# Side-chain choices in a minibinder against a Thermus HicB antitoxin

The surface covered by this binder centred on a long helix of the target, a type II toxin-antitoxin system HicB family antitoxin from Thermus. Glutamates crowded one end of that helix, while hydrophobic side chains lined the other, beside a strand and a loop. The binder was a helical miniprotein of 93 residues.

Target sequence: MRVLRFDGSQKRRVYETPMGDGWVQEWPTGRCRAWWEGPGGEREDLGDFPSLEEAYEALEEAFIRRVVEAGLDEEEDDPQSLADPF

Starting binder sequence: GPSKRELLERSFAIFRAFREALLSPEGFREYRRFLRQSPELRRSLRAFKQALRDFRQAARAGASAGELAARMQAVVERNRARQEVLERLVAAQ

Predicted starting complex, target first:
């Protein structure tokens, strides 16, 4: 016999951007968890927060950091293959 | 002077305006290109980020409304400086 558990949380996508998506999960207690999902699917956990406001602040900091990093990431435009077979 | 709540709300509004320019793939690609070309833009973006972080940390630490107002002035100034750099890059394109 399997017991289904229901934690009552809701997930929402707060940001949709070219650098990925910002997410918040909120529990009925008011506690929140925030994370970023990069465009390749990687997840960056931002932690748990006592309120939505603090979770949003964490997402904002992550967004700005990713913008700064995108401006520094010149070598990742290196093509995997430079050679045309012909 | 403005209340702590008003100052906090203003900080979110400033960030929201910054974010809106970057939501489209086309807008992001253009901004990324400018970031790659311009050390000045990169520095100004980092300065804006730091000012905003300092403001938010002070607010969480229970800083007075006077201290928060002073830190908000820095946020506004750094955001304006960043916008001016960006405007020059756009004009030069």
């Amino acid at each position: 016999m399997r017991v289904l558990r229901f934690d009552g949380s809701q997930k929402r996508r707060v940001y949709e951007t070219p650098m990925g998506d910002g997410w918040v999960q909120e529990w009925p207690t008011g506690r929140c968890r925030a994370w970023w999902e990069g465009p390749g699917g990687e997840r960056e956990d931002l932690g748990d927060f006592p309120s939505l406001e603090e979770a949003y602040e964490a997402l904002e900091e992550a967004f700005i950091r990713r913008v700064v990093e995108a401006g520094l990431d010149e070598e990742e435009d290196d093509p995997q293959s430079l050679a045309d077979p012909f | 002077g403005p209340s702590k709540r008003e100052l906090l709300e203003r900080s979110f509004a400033i960030f929201r305006a910054f974010r809106e320019a970057l939501l489209s793939p086309e807008g992001f690609r253009e901004y990324r290109r400018f970031l790659r070309q311009s050390p000045e833009l990169r520095r100004s973006l980092r300065a804006f980020k730091q000012a905003l972080r300092d403001f938010r940390q002070a607010a969480r630490a229970g800083a007075s409304a006077g201290e928060l107002a002073a830190r908000m002035q820095a946020v506004v100034e750094r955001n304006r400086a960043r916008q001016e750099v960006l405007e020059r890059l756009v004009a030069a394109q």

All structures and binding outcomes here were computed predictions, with no experiment behind them. Each step made an edit to the current lead, meaning the best design so far, and was judged against it. The starting design held that role first.

## The loop edge and the central helix

Consider first F28E, which tended to worsen predicted binding. In the binder's second helix, F28 had rested against target P18, M19 and A70, whereas the glutamate variant could not be placed reliably on the target. Covering a charge with nonpolar groups strips away its water without offering a partner, which probably made glutamate a poor match here.

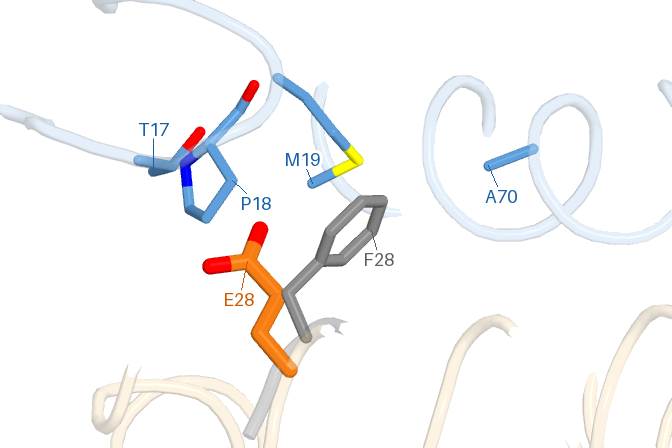
F28E is overlaid on the earlier design's pose, with the old side chain in gray, the new one in orange and target T17, P18, M19 and A70 in blue. Each close-up shows one of several predicted models, with close polar atoms joined by dashes; the description keeps to bonds found in a majority of the models.

R56N was expected to weaken binding. From the third helix, binder R56 had lain along target E57 and formed a salt bridge with target E60. Asparagine is neutral and much shorter, so it presumably could not replace that pairing, and the model found no convincing bound arrangement.

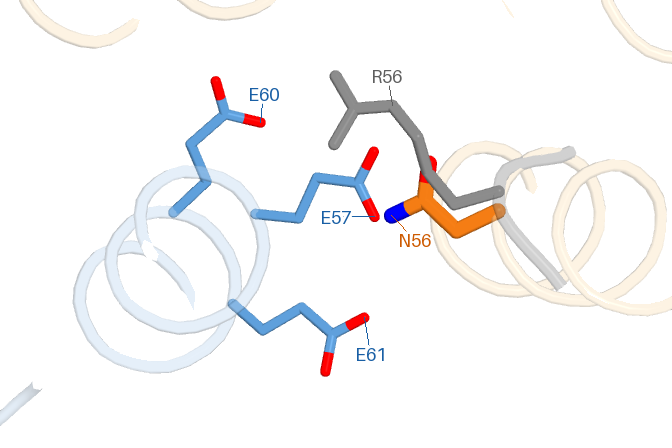
R56N is overlaid on the earlier pose beside target E57, E60 and E61.

Here is what F18L did to this binder: it lowered predicted affinity. The ring of F18, in the binder's first helix, had pressed against target F63 and I64. Leucine kept the position hydrophobic, yet the docking became uncertain, suggesting that the size or flat shape of the ring also mattered.

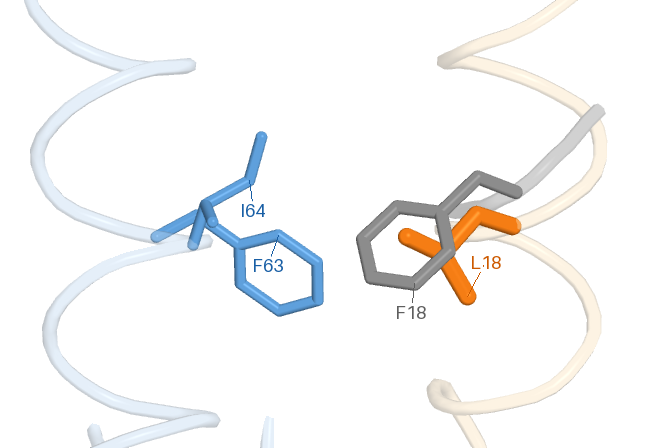
F18L is shown with target F63 and I64.

Should the binder carry L45M, its affinity was predicted to fall. L45, in the binder's third helix, had nestled against target V67 and V68, and no dependable complex emerged with methionine. The longer, more flexible chain may have fitted those compact valines less well.

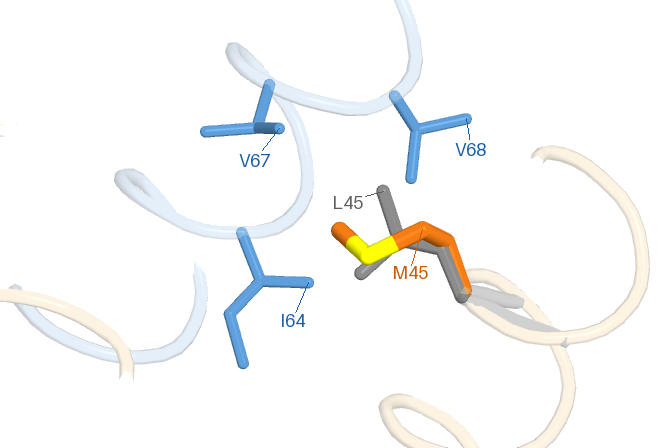
L45M is superimposed on the earlier pose near target I64, V67 and V68.

Under the R60W variant, the modelled interaction was disfavoured. Binder R60, farther along the third helix, had made a salt bridge with target E57. Tryptophan removed the positive charge and brought a bulky ring to an acidic surface, either of which could explain why the binder's placement was left in doubt.

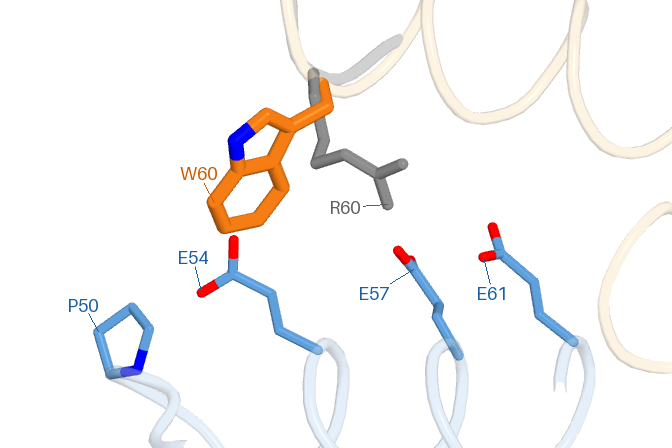
R60W is laid onto the earlier pose with target P50, E54, E57 and E61.

## Where the acidic and hydrophobic patches meet

Consider next F15G, which tended to worsen computed binding. Binder F15, in the first helix, had touched target Y15 on the strand and target E60, F63 and I64 on the helix. Glycine gave no trustworthy pose. It has no side chain to fill that space and also tends to loosen helices, so both effects may have contributed.

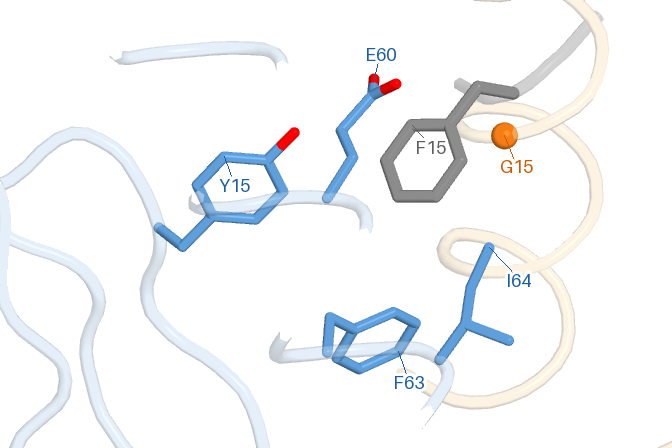
F15G is shown among target Y15, E60, F63 and I64.

R56Y was expected to reduce binding. Tyrosine offered more reach than asparagine, but it could not reproduce the arginine's salt bridge to target E60, and the complex was unresolved. Size alone was apparently no substitute for charge.

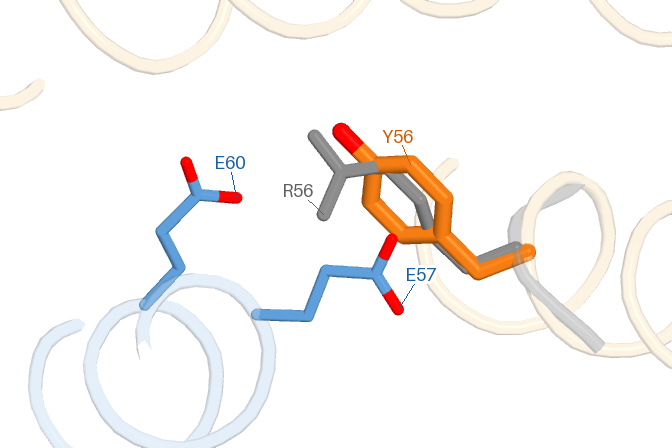
R56Y is overlaid on the earlier pose next to target E57 and E60.

Here is what L22Q did in the model: it lowered affinity. Binder L22, late in the first helix, had sat against target F63 and V67, while the glutamine variant had no clear binding position. An amide needs hydrogen-bond partners, which those nonpolar side chains could not supply, and this was a likely source of the penalty.

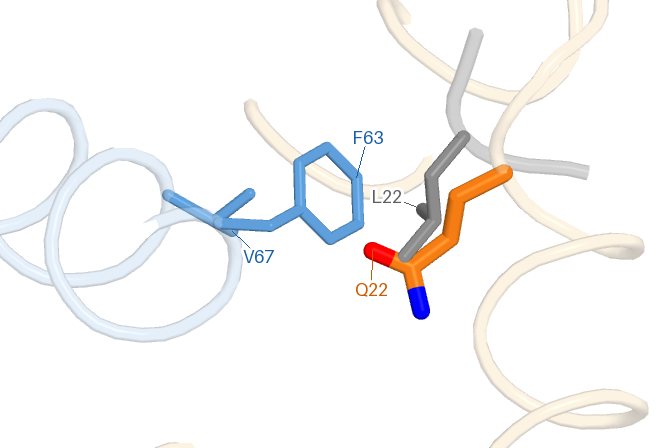
L22Q is shown beside target F63 and V67.

Should the binder carry F15N, its affinity was expected to drop. A small polar side chain replaced the ring that had contacted target Y15, E60, F63 and I64, and no reliable pose remained. Like the glycine result, this suggested a need for nonpolar surface at the position.

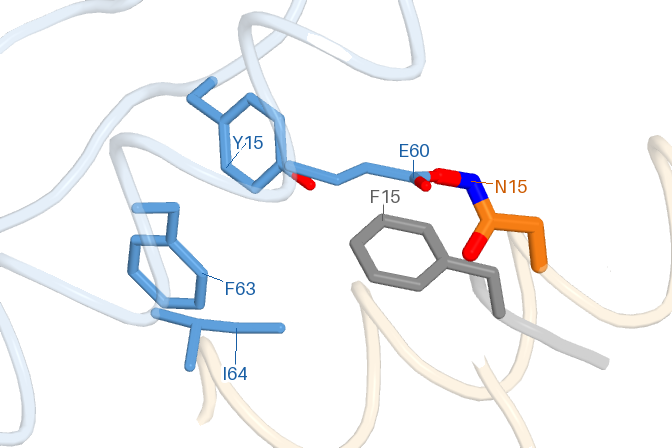
F15N appears with target Y15, E60, F63 and I64.

Under the F15L variant, interaction with the target was predicted to be disfavoured. Leucine might have been able to cover part of the ring's footprint around target F63 and I64, but the model could not settle on a complex. In this design, being hydrophobic was evidently not enough at binder position 15.

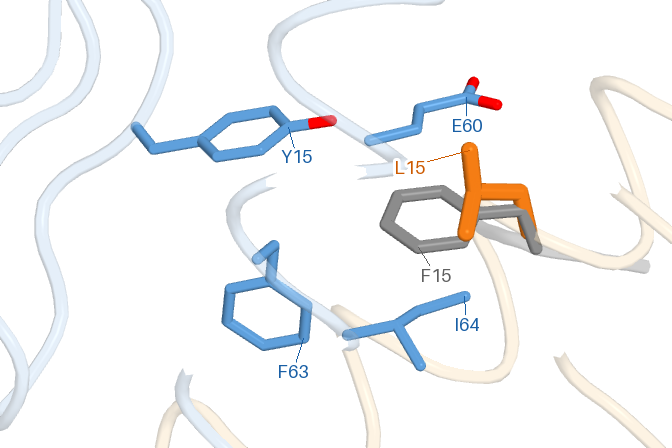
F15L is superimposed on the earlier pose among target Y15, E60, F63 and I64.

Consider R56E, which tended to weaken modelled binding. It put a negative charge where arginine had met target E57 and E60, probably causing repulsion, and no credible docking resulted. Asparagine, tyrosine and glutamate all lacked the positive charge, the simplest explanation for their shared outcome.

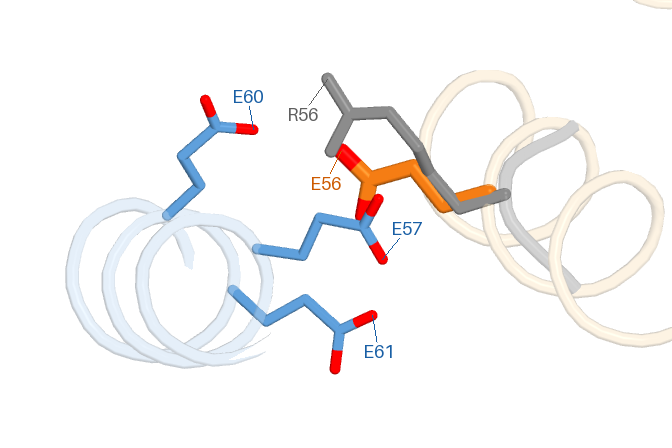
R56E is laid onto the earlier pose near target E57, E60 and E61.

## The middle of the interface and the helix behind it

E84R was expected to leave binding about as it was. Neither side chain at this position in the binder's fourth helix kept a lasting contact with the target. Elsewhere, binder F12 lost its contact with target E53, and binder L45 with target V67, at no evident cost. The starting design remained the current lead.

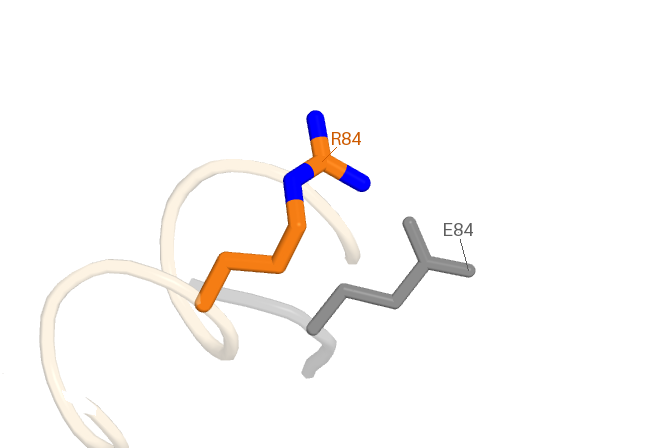
E84R is shown with no target residue close enough to be drawn.

Here is what K49Y did to this binder: it raised predicted affinity greatly. In the third helix, binder K49 had leaned on target I64 and R65, whereas tyrosine lay against target E61 and I64. The ring probably offered a broader, firmer surface to the isoleucine, and removing a positive charge beside the target's arginine may also have helped. The K49Y variant became the current lead.

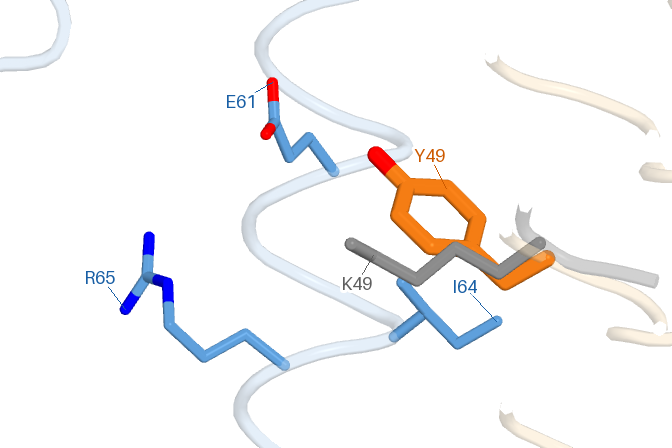
K49Y is shown with target E61, I64 and R65.

Should this new lead also carry F15V, its affinity was predicted to rise. Binder F15 had been contacting target E60, F63 and I64, and valine kept E60 and I64. Binder R5 also gained a salt bridge with target E53, and binder R53 came to rest against target E61.

A compact nonpolar side chain may have let the helices seat differently, in a way that glycine, polar asparagine or the longer leucine did not. Those edits had been tried without Y49, however, so the comparison was indirect. The current lead became F15V/K49Y.

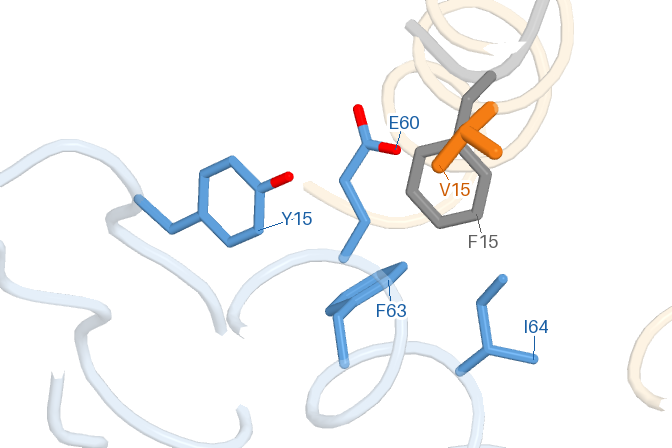
F15V is shown among target Y15, E60, F63 and I64.

Under the L45I variant, the computed interaction was strongly disfavoured. Leucine had reached target V67 and V68, but isoleucine reached only V68. Binder Y31 also parted from target V67, and binder R53 from target E61. Isoleucine matches leucine in size but branches nearer the backbone, so this step, together with L45M, pointed to a need for leucine's particular shape. L45 was kept.

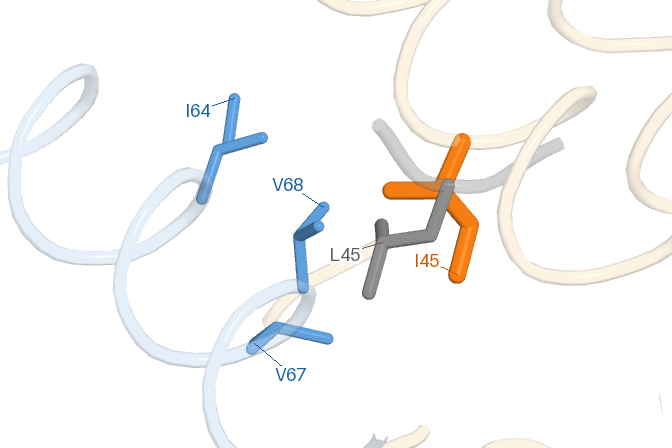
L45I appears beside target I64, V67 and V68.

Consider M72F, which tended to worsen predicted binding. Neither methionine nor phenylalanine at this site in the binder's fourth helix touched the target consistently. Even so, binder R19 lost a hydrogen bond to target Y15, and binder R53 lost contact with target E61. The ring may have disturbed the binder's own packing, though the contacts did not establish a cause. The edit was dropped.

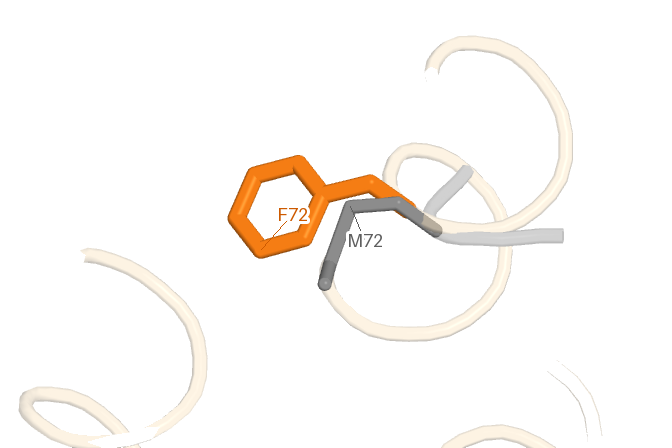
M72F is shown with no target residue near enough to include.

## The ends of the target helix and its flank

F12R was expected to improve binding. In the first helix, binder F12 had spread across target E53, Y56, E57 and E60, a mostly acidic patch. Arginine lay against E53 alone and formed a salt bridge with it. Binder R56 gained a hydrogen bond to the backbone of target E57, while binder R5 gave up its salt bridge to target E53 and binder R19 its hydrogen bond to target Y15.

Matching the local charge seemingly outweighed those losses and the narrower footprint. The edit was carried forward, making F12R/F15V/K49Y the current lead.

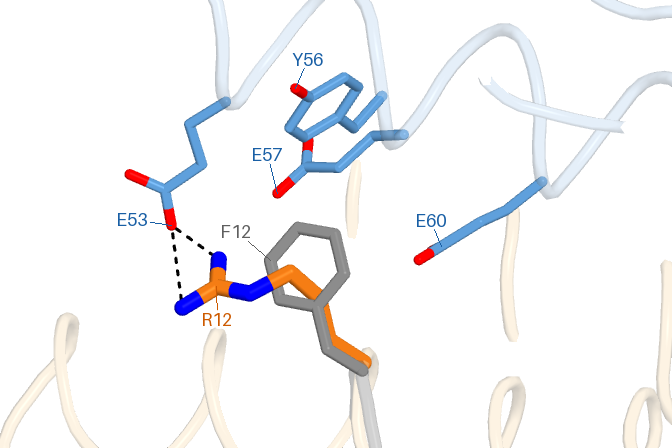
F12R is shown with target E53, Y56, E57 and E60.

Here is what R42H did: it kept predicted affinity roughly unchanged. Early in the third helix, binder R42 had only grazed target G71 and L72. Histidine settled against both and hydrogen-bonded to the backbone of target V68, a residue that binder R46 now also touched. The added contacts brought no clear advantage, and the current lead kept its arginine.

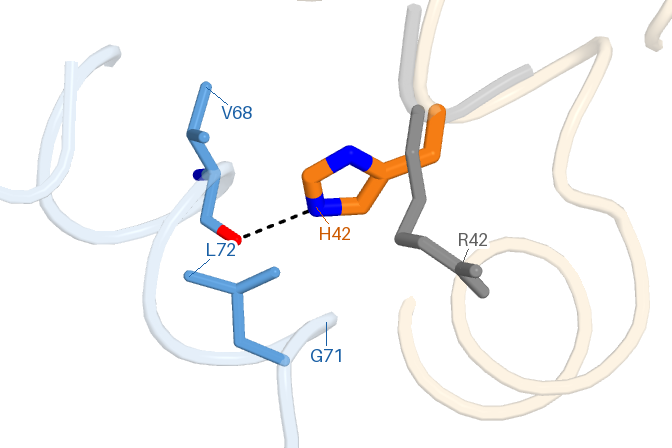
R42H appears next to target V68, G71 and L72.

Should the binder carry L22I, its affinity was predicted to hold about steady. Isoleucine met target F63 and V67 as leucine had. Binder L23 picked up contacts with target T17 and F63, while binder F28 lost target A70. Set beside L22Q, this suggested that nonpolar character mattered more than branching at this position. The edit was not adopted.

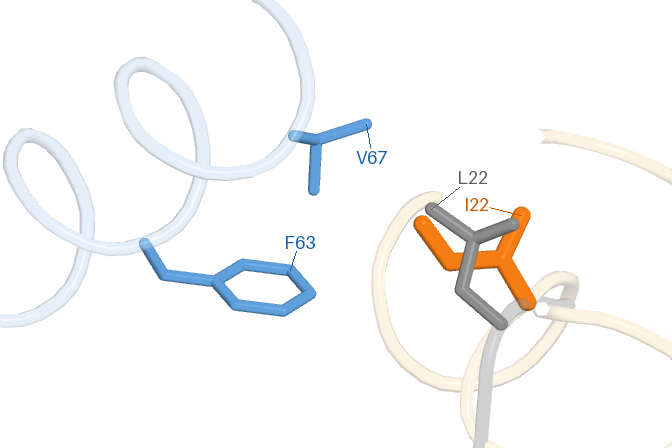
L22I is shown against target F63 and V67.

## The interface as a whole

The best design of the series was F12R/F15V/K49Y. It ranked far above the start in predicted binding, and its interface was modelled with confidence.

Final binder sequence: GPSKRELLERSRAIVRAFREALLSPEGFREYRRFLRQSPELRRSLRAFYQALRDFRQAARAGASAGELAARMQAVVERNRARQEVLERLVAAQ

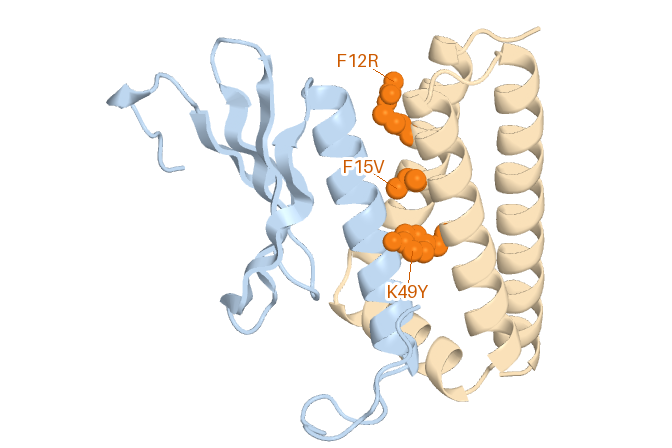
The whole final complex is shown with the target in pale blue, the binder in pale orange and the side chains that differ from the start as orange spheres.

Over the target's hydrophobic patch, the predictions favoured well-fitted nonpolar side chains. These were binder F18 against target F63, I64 and V67, leucine or isoleucine at binder position 22, binder F28 against target P18, M19 and A70, and specifically leucine at binder position 45 against target V67 and V68. Binder R19, Y31 and L35 also lined this region, though none was varied. Where the patch met the glutamates, the predictions strongly preferred tyrosine to lysine at binder position 49 and, with that tyrosine present, favoured valine over phenylalanine at position 15.

Along the acidic stretch, they favoured arginines: binder R12 facing target E53, binder R56 between target E60 and E61, and binder R60 paired with target E57. The changes to avoid, by these predictions, were removing the positive charge at binder position 56 or 60, placing polar side chains at 15, 22 or 28, using glycine at 15, trading the ring at 18 for leucine, reshaping the leucine at 45, and introducing phenylalanine behind the interface at 72.